Side-chain replacements in a minibinder against EngB

This site on the probable GTP-binding protein EngB from Gammaproteobacteria mixes greasy and polar chemistry in a small space. One helix presents methionine, leucine and isoleucine among acids, amides and a lysine, with a hydrophobic loop and several strand residues nearby. A binder has to cover the nonpolar surface without stranding polar groups away from water. Every structure and binding outcome here is computed rather than measured.

Target sequence: MAKFILPVYQEAKYLTSAAEFSDLPPDTGVEIAFIGRSNAGKSSALNVITGIKGLARISKTPGRTQMINFFSLNEKQCLVDLPGYGYAKVPRMIQERWEKLVNSYLKRRSSLRGLVVVMDIRHPLKEADEDVIEGAMKYSVPLHILLTKSDKLGQSVANRVFSTVQSRLIAYSDEISVQLFSSHDRTGLDEVKMLLNNWYIKKSNTKKKSCV

Starting binder, 72 residues: SPTPKELFQIILEEIAKDPKNPKEMTDAVAKKMTPEQLHDTAVWILKNQSPQDKLAALIHQTLVDELNRKRQ

The two are predicted to dock like this:
Amino acid sequence: MAKFILPVYQEAKYLTSAAEFSDLPPDTGVEIAFIGRSNAGKSSALNVITGIKGLARISKTPGRTQMINFFSLNEKQCLVDLPGYGYAKVPRMIQERWEKLVNSYLKRRSSLRGLVVVMDIRHPLKEADEDVIEGAMKYSVPLHILLTKSDKLGQSVANRVFSTVQSRLIAYSDEISVQLFSSHDRTGLDEVKMLLNNWYIKKSNTKKKSCV
Amino acid sequence: SPTPKELFQIILEEIAKDPKNPKEMTDAVAKKMTPEQLHDTAVWILKNQSPQDKLAALIHQTLVDELNRKRQ
Repeated sequence: MAKFILPVYQEAKYLTSAAEFSDLPPDTGVEIAFIGRSNAGKSSALNVITGIKGLARISKTPGRTQMINFFSLNEKQCLVDLPGYGYAKVPRMIQERWEKLVNSYLKRRSSLRGLVVVMDIRHPLKEADEDVIEGAMKYSVPLHILLTKSDKLGQSVANRVFSTVQSRLIAYSDEISVQLFSSHDRTGLDEVKMLLNNWYIKKSNTKKKSCV
Repeated sequence: SPTPKELFQIILEEIAKDPKNPKEMTDAVAKKMTPEQLHDTAVWILKNQSPQDKLAALIHQTLVDELNRKRQ
């Protein structure tokens, strides 16, 4: 083990898309996944983190909104854009397909080092968000909550929502981290980048792999 | 030559001189650091400071940005 690799987020490039678990690229590197309800600000957060304005447009391309999208940072490190959830009037078959894909990913993907759950600060911790958090906890996936669009609230209100969310998450684990974020004014950008860098340099949990 | 921990302490001392401008004070030190020092200090911060510490995150990201600039 020579040196730890600190990614250059501006070098992010589309790698591939997966519609099913079998389509995933080789499970040999280190990746961090982003997930959130539709319109939670996941695309804007990814664009600001990478400094690439159009990066997440691939996830909104017809035929790719229900796929896992991979963006390489280098030969060993990826950002992963999981399909959004919480759409109104989604056919049951599409919801069940989403559940199978995401649950299989969280359960079986050894390269996954952590999951960032993106939530609009005005509508935090909906039932669907809690279902995702429970799934990640079940499979021992480290969690970070990104409360987006914090610029839409006054500082006092934003801080109260942050404290409320943090308090509710203690019921799941005191190891879940939460932060404020704004793509507009870049609040929390340094914090989330340091969190991602910390996850990228950590060793994998080999006990997760040896449960078979 | 100073260790990564000593470089982090030097940065904190510079920030203490003008605490309202932590990025600028960090930049002043970072511009004098080699790419190896920048990298090793940034990694030391990841291992020894919380990402939820706003000052630590600012220092870390400022060192990483300077490292990336020097690698071009």

In the starting model, the binder's third helix lays His39, Val43 and Lys47 against the target loop carrying Phe4 and Leu6, while binder Ile45 and Leu46 meet the target helix around Met194. Binder Pro51, in the following loop, covers target Met194 and Leu195. From the binder's fourth helix, Ala57, His60 and Gln61 line the target between Asp190 and Asn197. This is the first working design, and each mutant is built from and compared with the working design of the moment.

In the presence of L58K+H60P, predicted binding to the target appears greatly diminished. Binder His60 originally rests on target Met194 and hydrogen-bonds to Asn197, whereas binder Leu58 only grazes target Asp190. The mutant has no reliably placed complex. Proline cannot make that side-chain hydrogen bond and probably distorts the fourth helix, though its effect is not separated from that of the lysine.

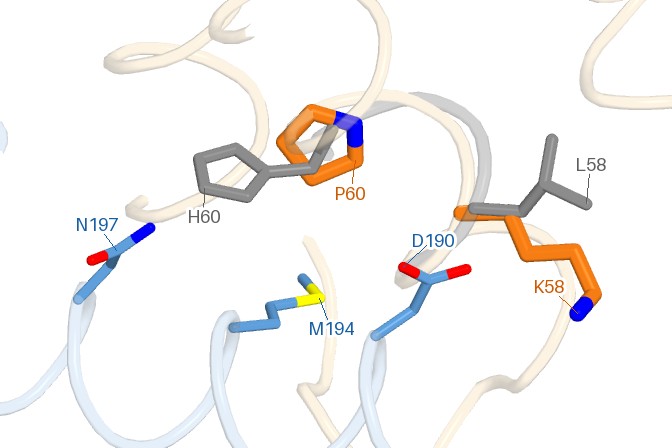
L58K+H60P near target Asp190, Met194 and Asn197, with old side chains gray, new ones orange and target residues blue. Here and below, any dashes link polar atoms that lie close in one sampled model; only those that persist from model to model count as bonds in the text.

For L46K, the model expects binding to fall sharply. Binder Leu46 nestles among target Met194, Asn197, Asn198 and Ile201, and its backbone hydrogen-bonds to Asn198. With lysine there, no convincing bound arrangement emerges. The likely cost is putting a charge into a sheltered spot that has no acidic partner.

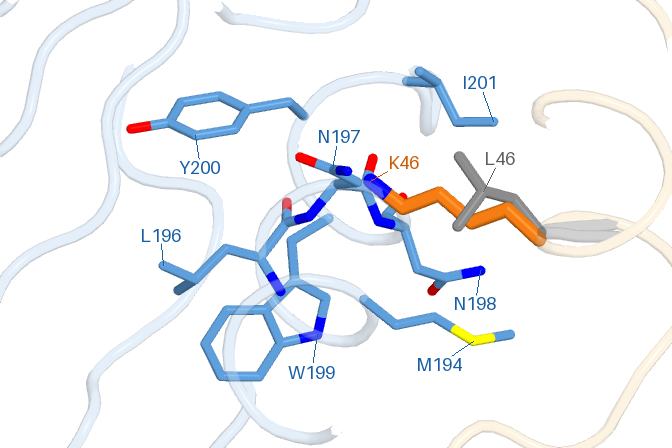
L46K overlaid on the earlier design's pose, beside target Met194 and the stretch from Leu196 to Ile201.

In silico, Q61R+N68L should lower affinity for the target. Binder Gln61 lies against both Asp190 and Lys193 of the target. Arginine forms a salt bridge with the aspartate but also brings its positive charge close to the lysine, so a neutral amide may suit this mixed pair better. Binder Leu68 makes fuller contact with target Val8 than asparagine does, but either replacement could be responsible for the loss.

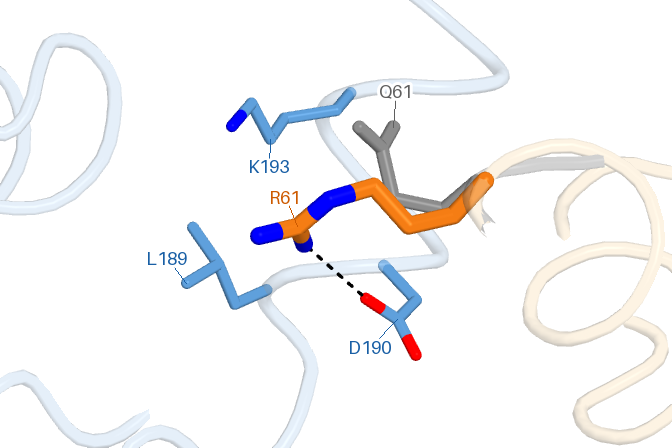
Q61R with target Leu189, Asp190 and Lys193.

The complex formed by the target and the binder bearing V43I+Q49H is predicted to be tighter than with the working design. Binder Ile43 keeps valine's contacts with target Phe4 and Leu6, and with one more carbon it also reaches Ile201. Binder loop position 49 only brushes target Met194 as either residue. Fuller hydrophobic packing between the target's loop and helix is a plausible cause, although V43I is not tested alone. Both replacements enter the working design.

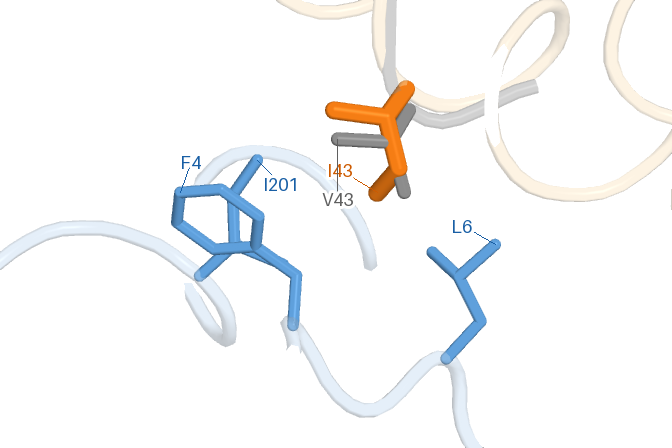
V43I with target Phe4, Leu6 and Ile201.

Introduced into the working design, A56M produces no appreciable change in computed binding. Binder position 56, on the fourth helix, scarcely reaches target Met194 with either side chain, so the added length seems to find little to cover. Elsewhere, binder His39 picks up packing against target Phe4. Ala56 stays.

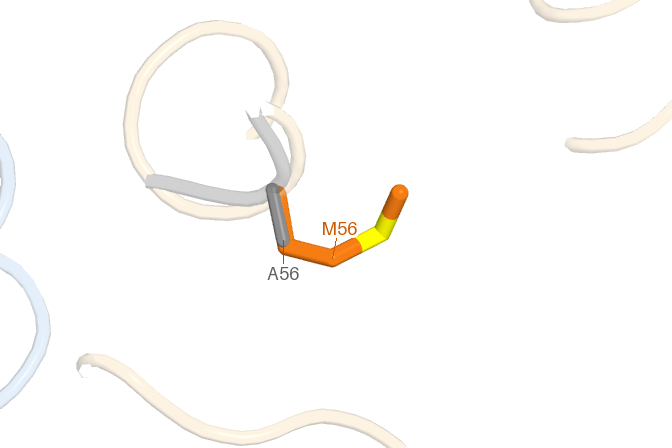
A56M, with no target residue near enough to be drawn.

In the presence of L46Y+P51I, modelled binding appears much weaker. Binder Leu46 and Pro51 both lean on target Met194 in the working design, and the mutant cannot be placed with confidence. Tyrosine's rigid ring and hydroxyl may fit poorly where leucine sits, while losing proline may reshape the binder loop. The pair leaves these possibilities unresolved, and neither replacement is kept.

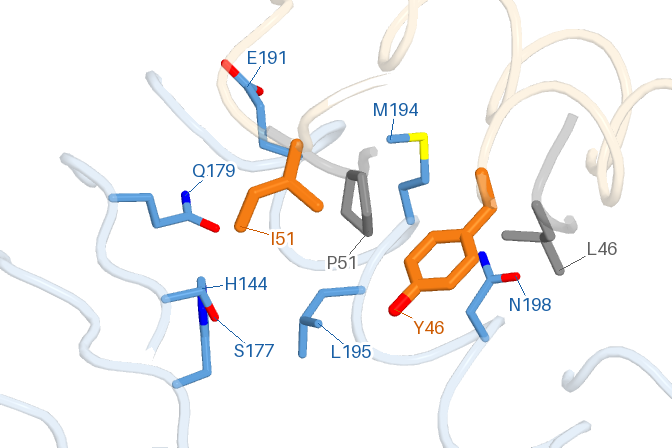
L46Y+P51I with target residues including His144, Met194, Leu195 and Asn198.

For H39M, the model expects binding to hold. Binder His39 hydrogen-bonds to the backbone of target Phe4, and methionine trades that bond for nonpolar contact with target Leu6. The backbone hydrogen bond from binder Leu46 to target Asn198 also disappears, as does the packing of binder Asn68 against target Val8. The new contact may roughly offset these losses. His39 is retained.

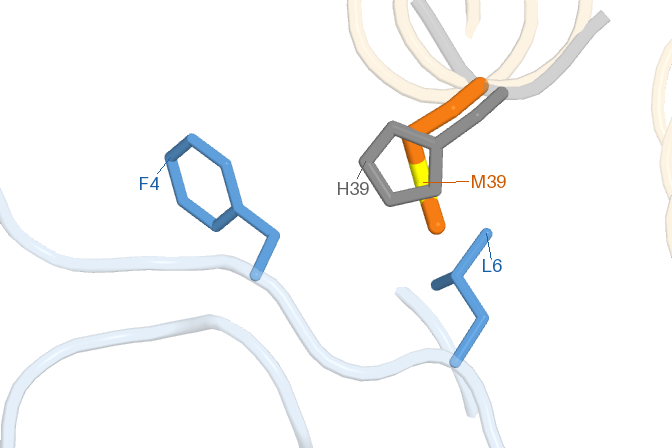
H39M beside target Phe4 and Leu6.

In silico, H39F+S50M should reduce affinity. Binder Phe39 lies against target Phe4 and Leu6 but gives up histidine's hydrogen bond, while binder position 50 stays at the fringe of target Met194. Since H39M loses the same bond without a net penalty, that loss alone is an incomplete explanation. The stiff phenyl ring may fit less well than methionine, or the binder loop may prefer serine.

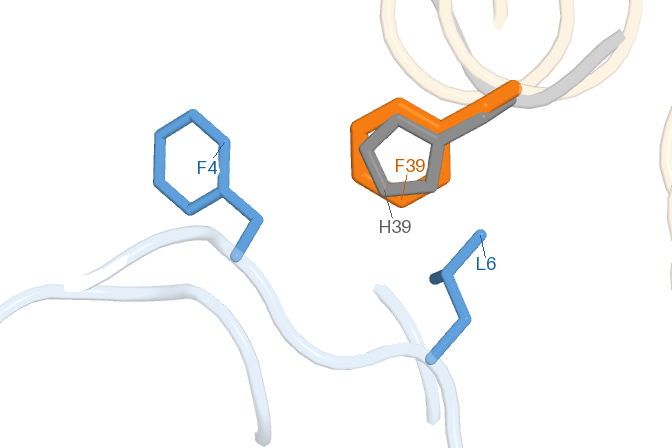
H39F beside target Phe4 and Leu6.

With H49L+Q52K, the modelled complex is likely looser than with the working design. Both positions are in the binder loop. Leu49, like histidine, only skims target Met194. Binder Gln52 lightly touches target His144, Val178 and Gln179, whereas lysine makes an equally faint contact with target Gln166. Such marginal contacts do not explain the loss.

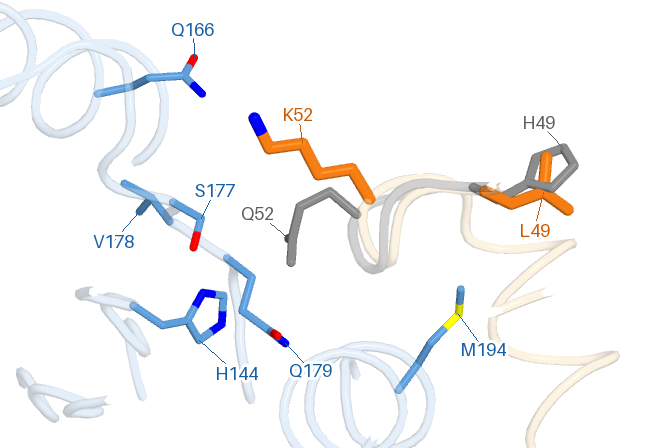
H49L+Q52K with target His144, Gln166, Ser177, Val178, Gln179 and Met194.

Introduced into the working design, P51W produces essentially no net change in predicted binding. Binder Trp51 keeps proline's contacts with target Met194 and Leu195 and spreads onto Glu191 and the strand residues His144, Ser177 and Gln179. Accommodating so large a ring among polar groups may cost as much as the broader packing returns. The replacement is not carried forward.

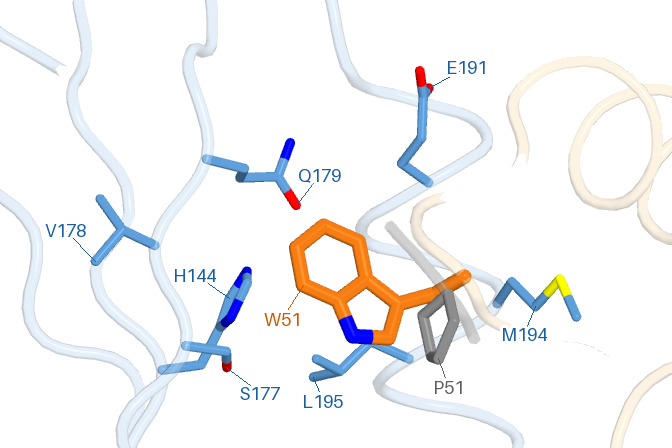
P51W among target His144, Ser177, Val178, Gln179, Glu191, Met194 and Leu195.

In the presence of P51F, predicted binding appears enhanced. Binder Phe51 adds target His144, Ser177 and Glu191 to proline's contacts with Met194 and Leu195, and binder His39 gains packing against target Phe4. Unlike tryptophan, phenylalanine does not press on target Gln179. Its smaller, wholly nonpolar ring may fit more comfortably between the target's helix and strands. P51F joins the working design.

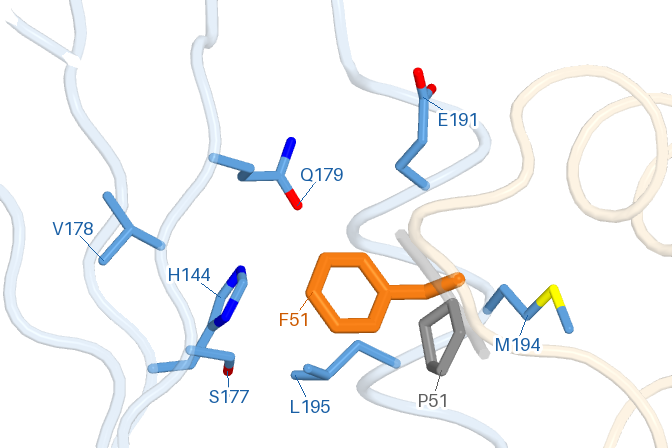
P51F among target His144, Ser177, Val178, Gln179, Glu191, Met194 and Leu195.

For A42P+L46A, the model expects binding to fall steeply. No dependable complex is found. Alanine would remove most of the side chain that binder Leu46 sets against target Met194, Asn197, Asn198 and Ile201. Binder Ala42 hardly meets target Leu6, but proline there could break the third helix. Either change might be enough.

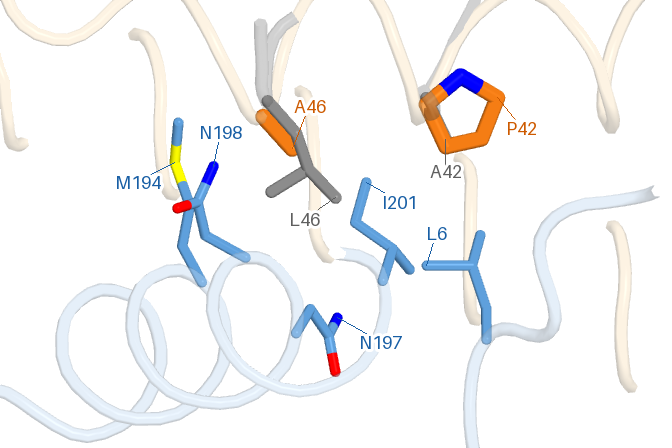
A42P+L46A overlaid on the earlier design's pose, with target Leu6, Met194, Asn197, Asn198 and Ile201.

In silico, I45M+K47Q should raise affinity for the target. By now binder Ile45 only grazes target Met194, and methionine does the same. Binder Gln47 touches target Phe4 less than lysine does. Packing also recedes between binder Lys54 and target Glu191, and between binder Ala57 and target Met194. The contacts do not account for the gain, and neither replacement can be credited alone. Both pass into the working design.

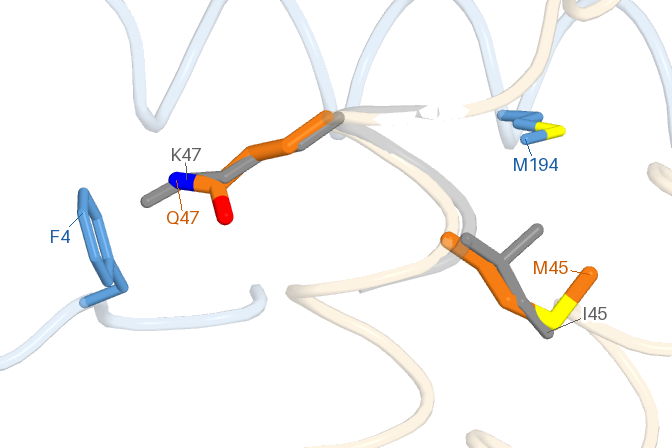
I45M+K47Q with target Phe4 and Met194.

The complex with the binder bearing M45A+K54L is predicted to be far looser than with the working design. Binder position 45 remains marginal to target Met194, while binder Leu54 presses on target Glu191, which lysine only brushes. Binder Asp40 gains a salt bridge to target Lys3 and binder Ala57 regains target Met194, but binder His39 loses its packing against target Phe4. Covering an acid with leucine in place of a positive side chain may be costly, or Ala45 may support the binder's fold less well. Neither is adopted.

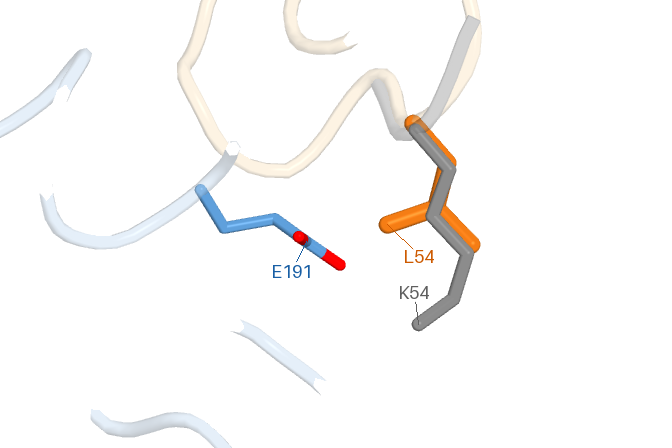
K54L beside target Glu191.

Introduced into the working design, F51P produces a loss in computed binding. The restored proline keeps target Met194 and Leu195 but gives up His144, Ser177 and Glu191. Binder Ala57 returns to target Met194, and binder His39 loses packing against target Phe4. This reversal suggests that the phenyl ring still contributes with Met45 and Gln47 in the binder, and Phe51 stays.

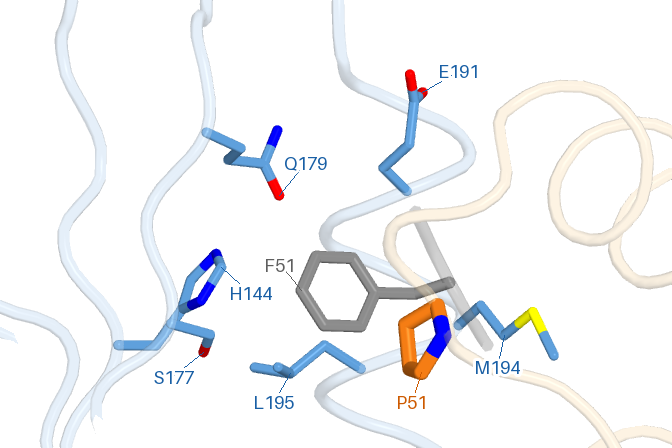
F51P with target His144, Ser177, Gln179, Glu191, Met194 and Leu195.

The best design overall carries V43I+I45M+K47Q+Q49H+P51F. It is predicted to bind far better than the starting binder, and its interface is modelled with confidence.

Final sequence: SPTPKELFQIILEEIAKDPKNPKEMTDAVAKKMTPEQLHDTAIWMLQNHSFQDKLAALIHQTLVDELNRKRQ

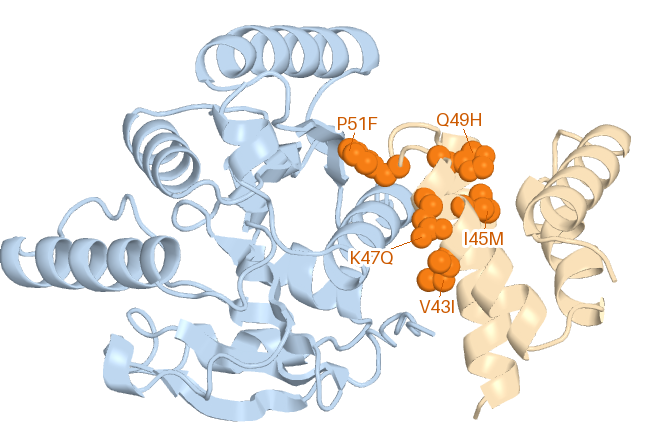
The whole final complex, with the target pale blue, the binder pale orange and side chains that differ from the start as orange spheres.

The predictions favor a binder with three well-fitted hydrophobic side chains: leucine at 46 against target Met194 and Ile201, phenylalanine at 51 reaching from target Leu195 to His144, and probably isoleucine at 43 linking target Phe4 and Leu6 to Ile201. Around them, the favored design keeps polar residues. Binder His60 hydrogen-bonds to target Asn197, neutral binder Gln61 meets target Asp190 and Lys193, and binder His39 bonds to the backbone of target Phe4, although methionine serves about as well there. Binder Met45, Gln47 and His49 are supported only as members of pairs.

The predictions argue against lysine at binder position 46 and find no advantage in tryptophan over proline at 51. With less certainty, because the replacements come in pairs, they also disfavor shrinking or enlarging binder Leu46, putting proline within either contact helix, placing arginine beside target Lys193, and swapping the binder's lysine near target Glu191 for leucine.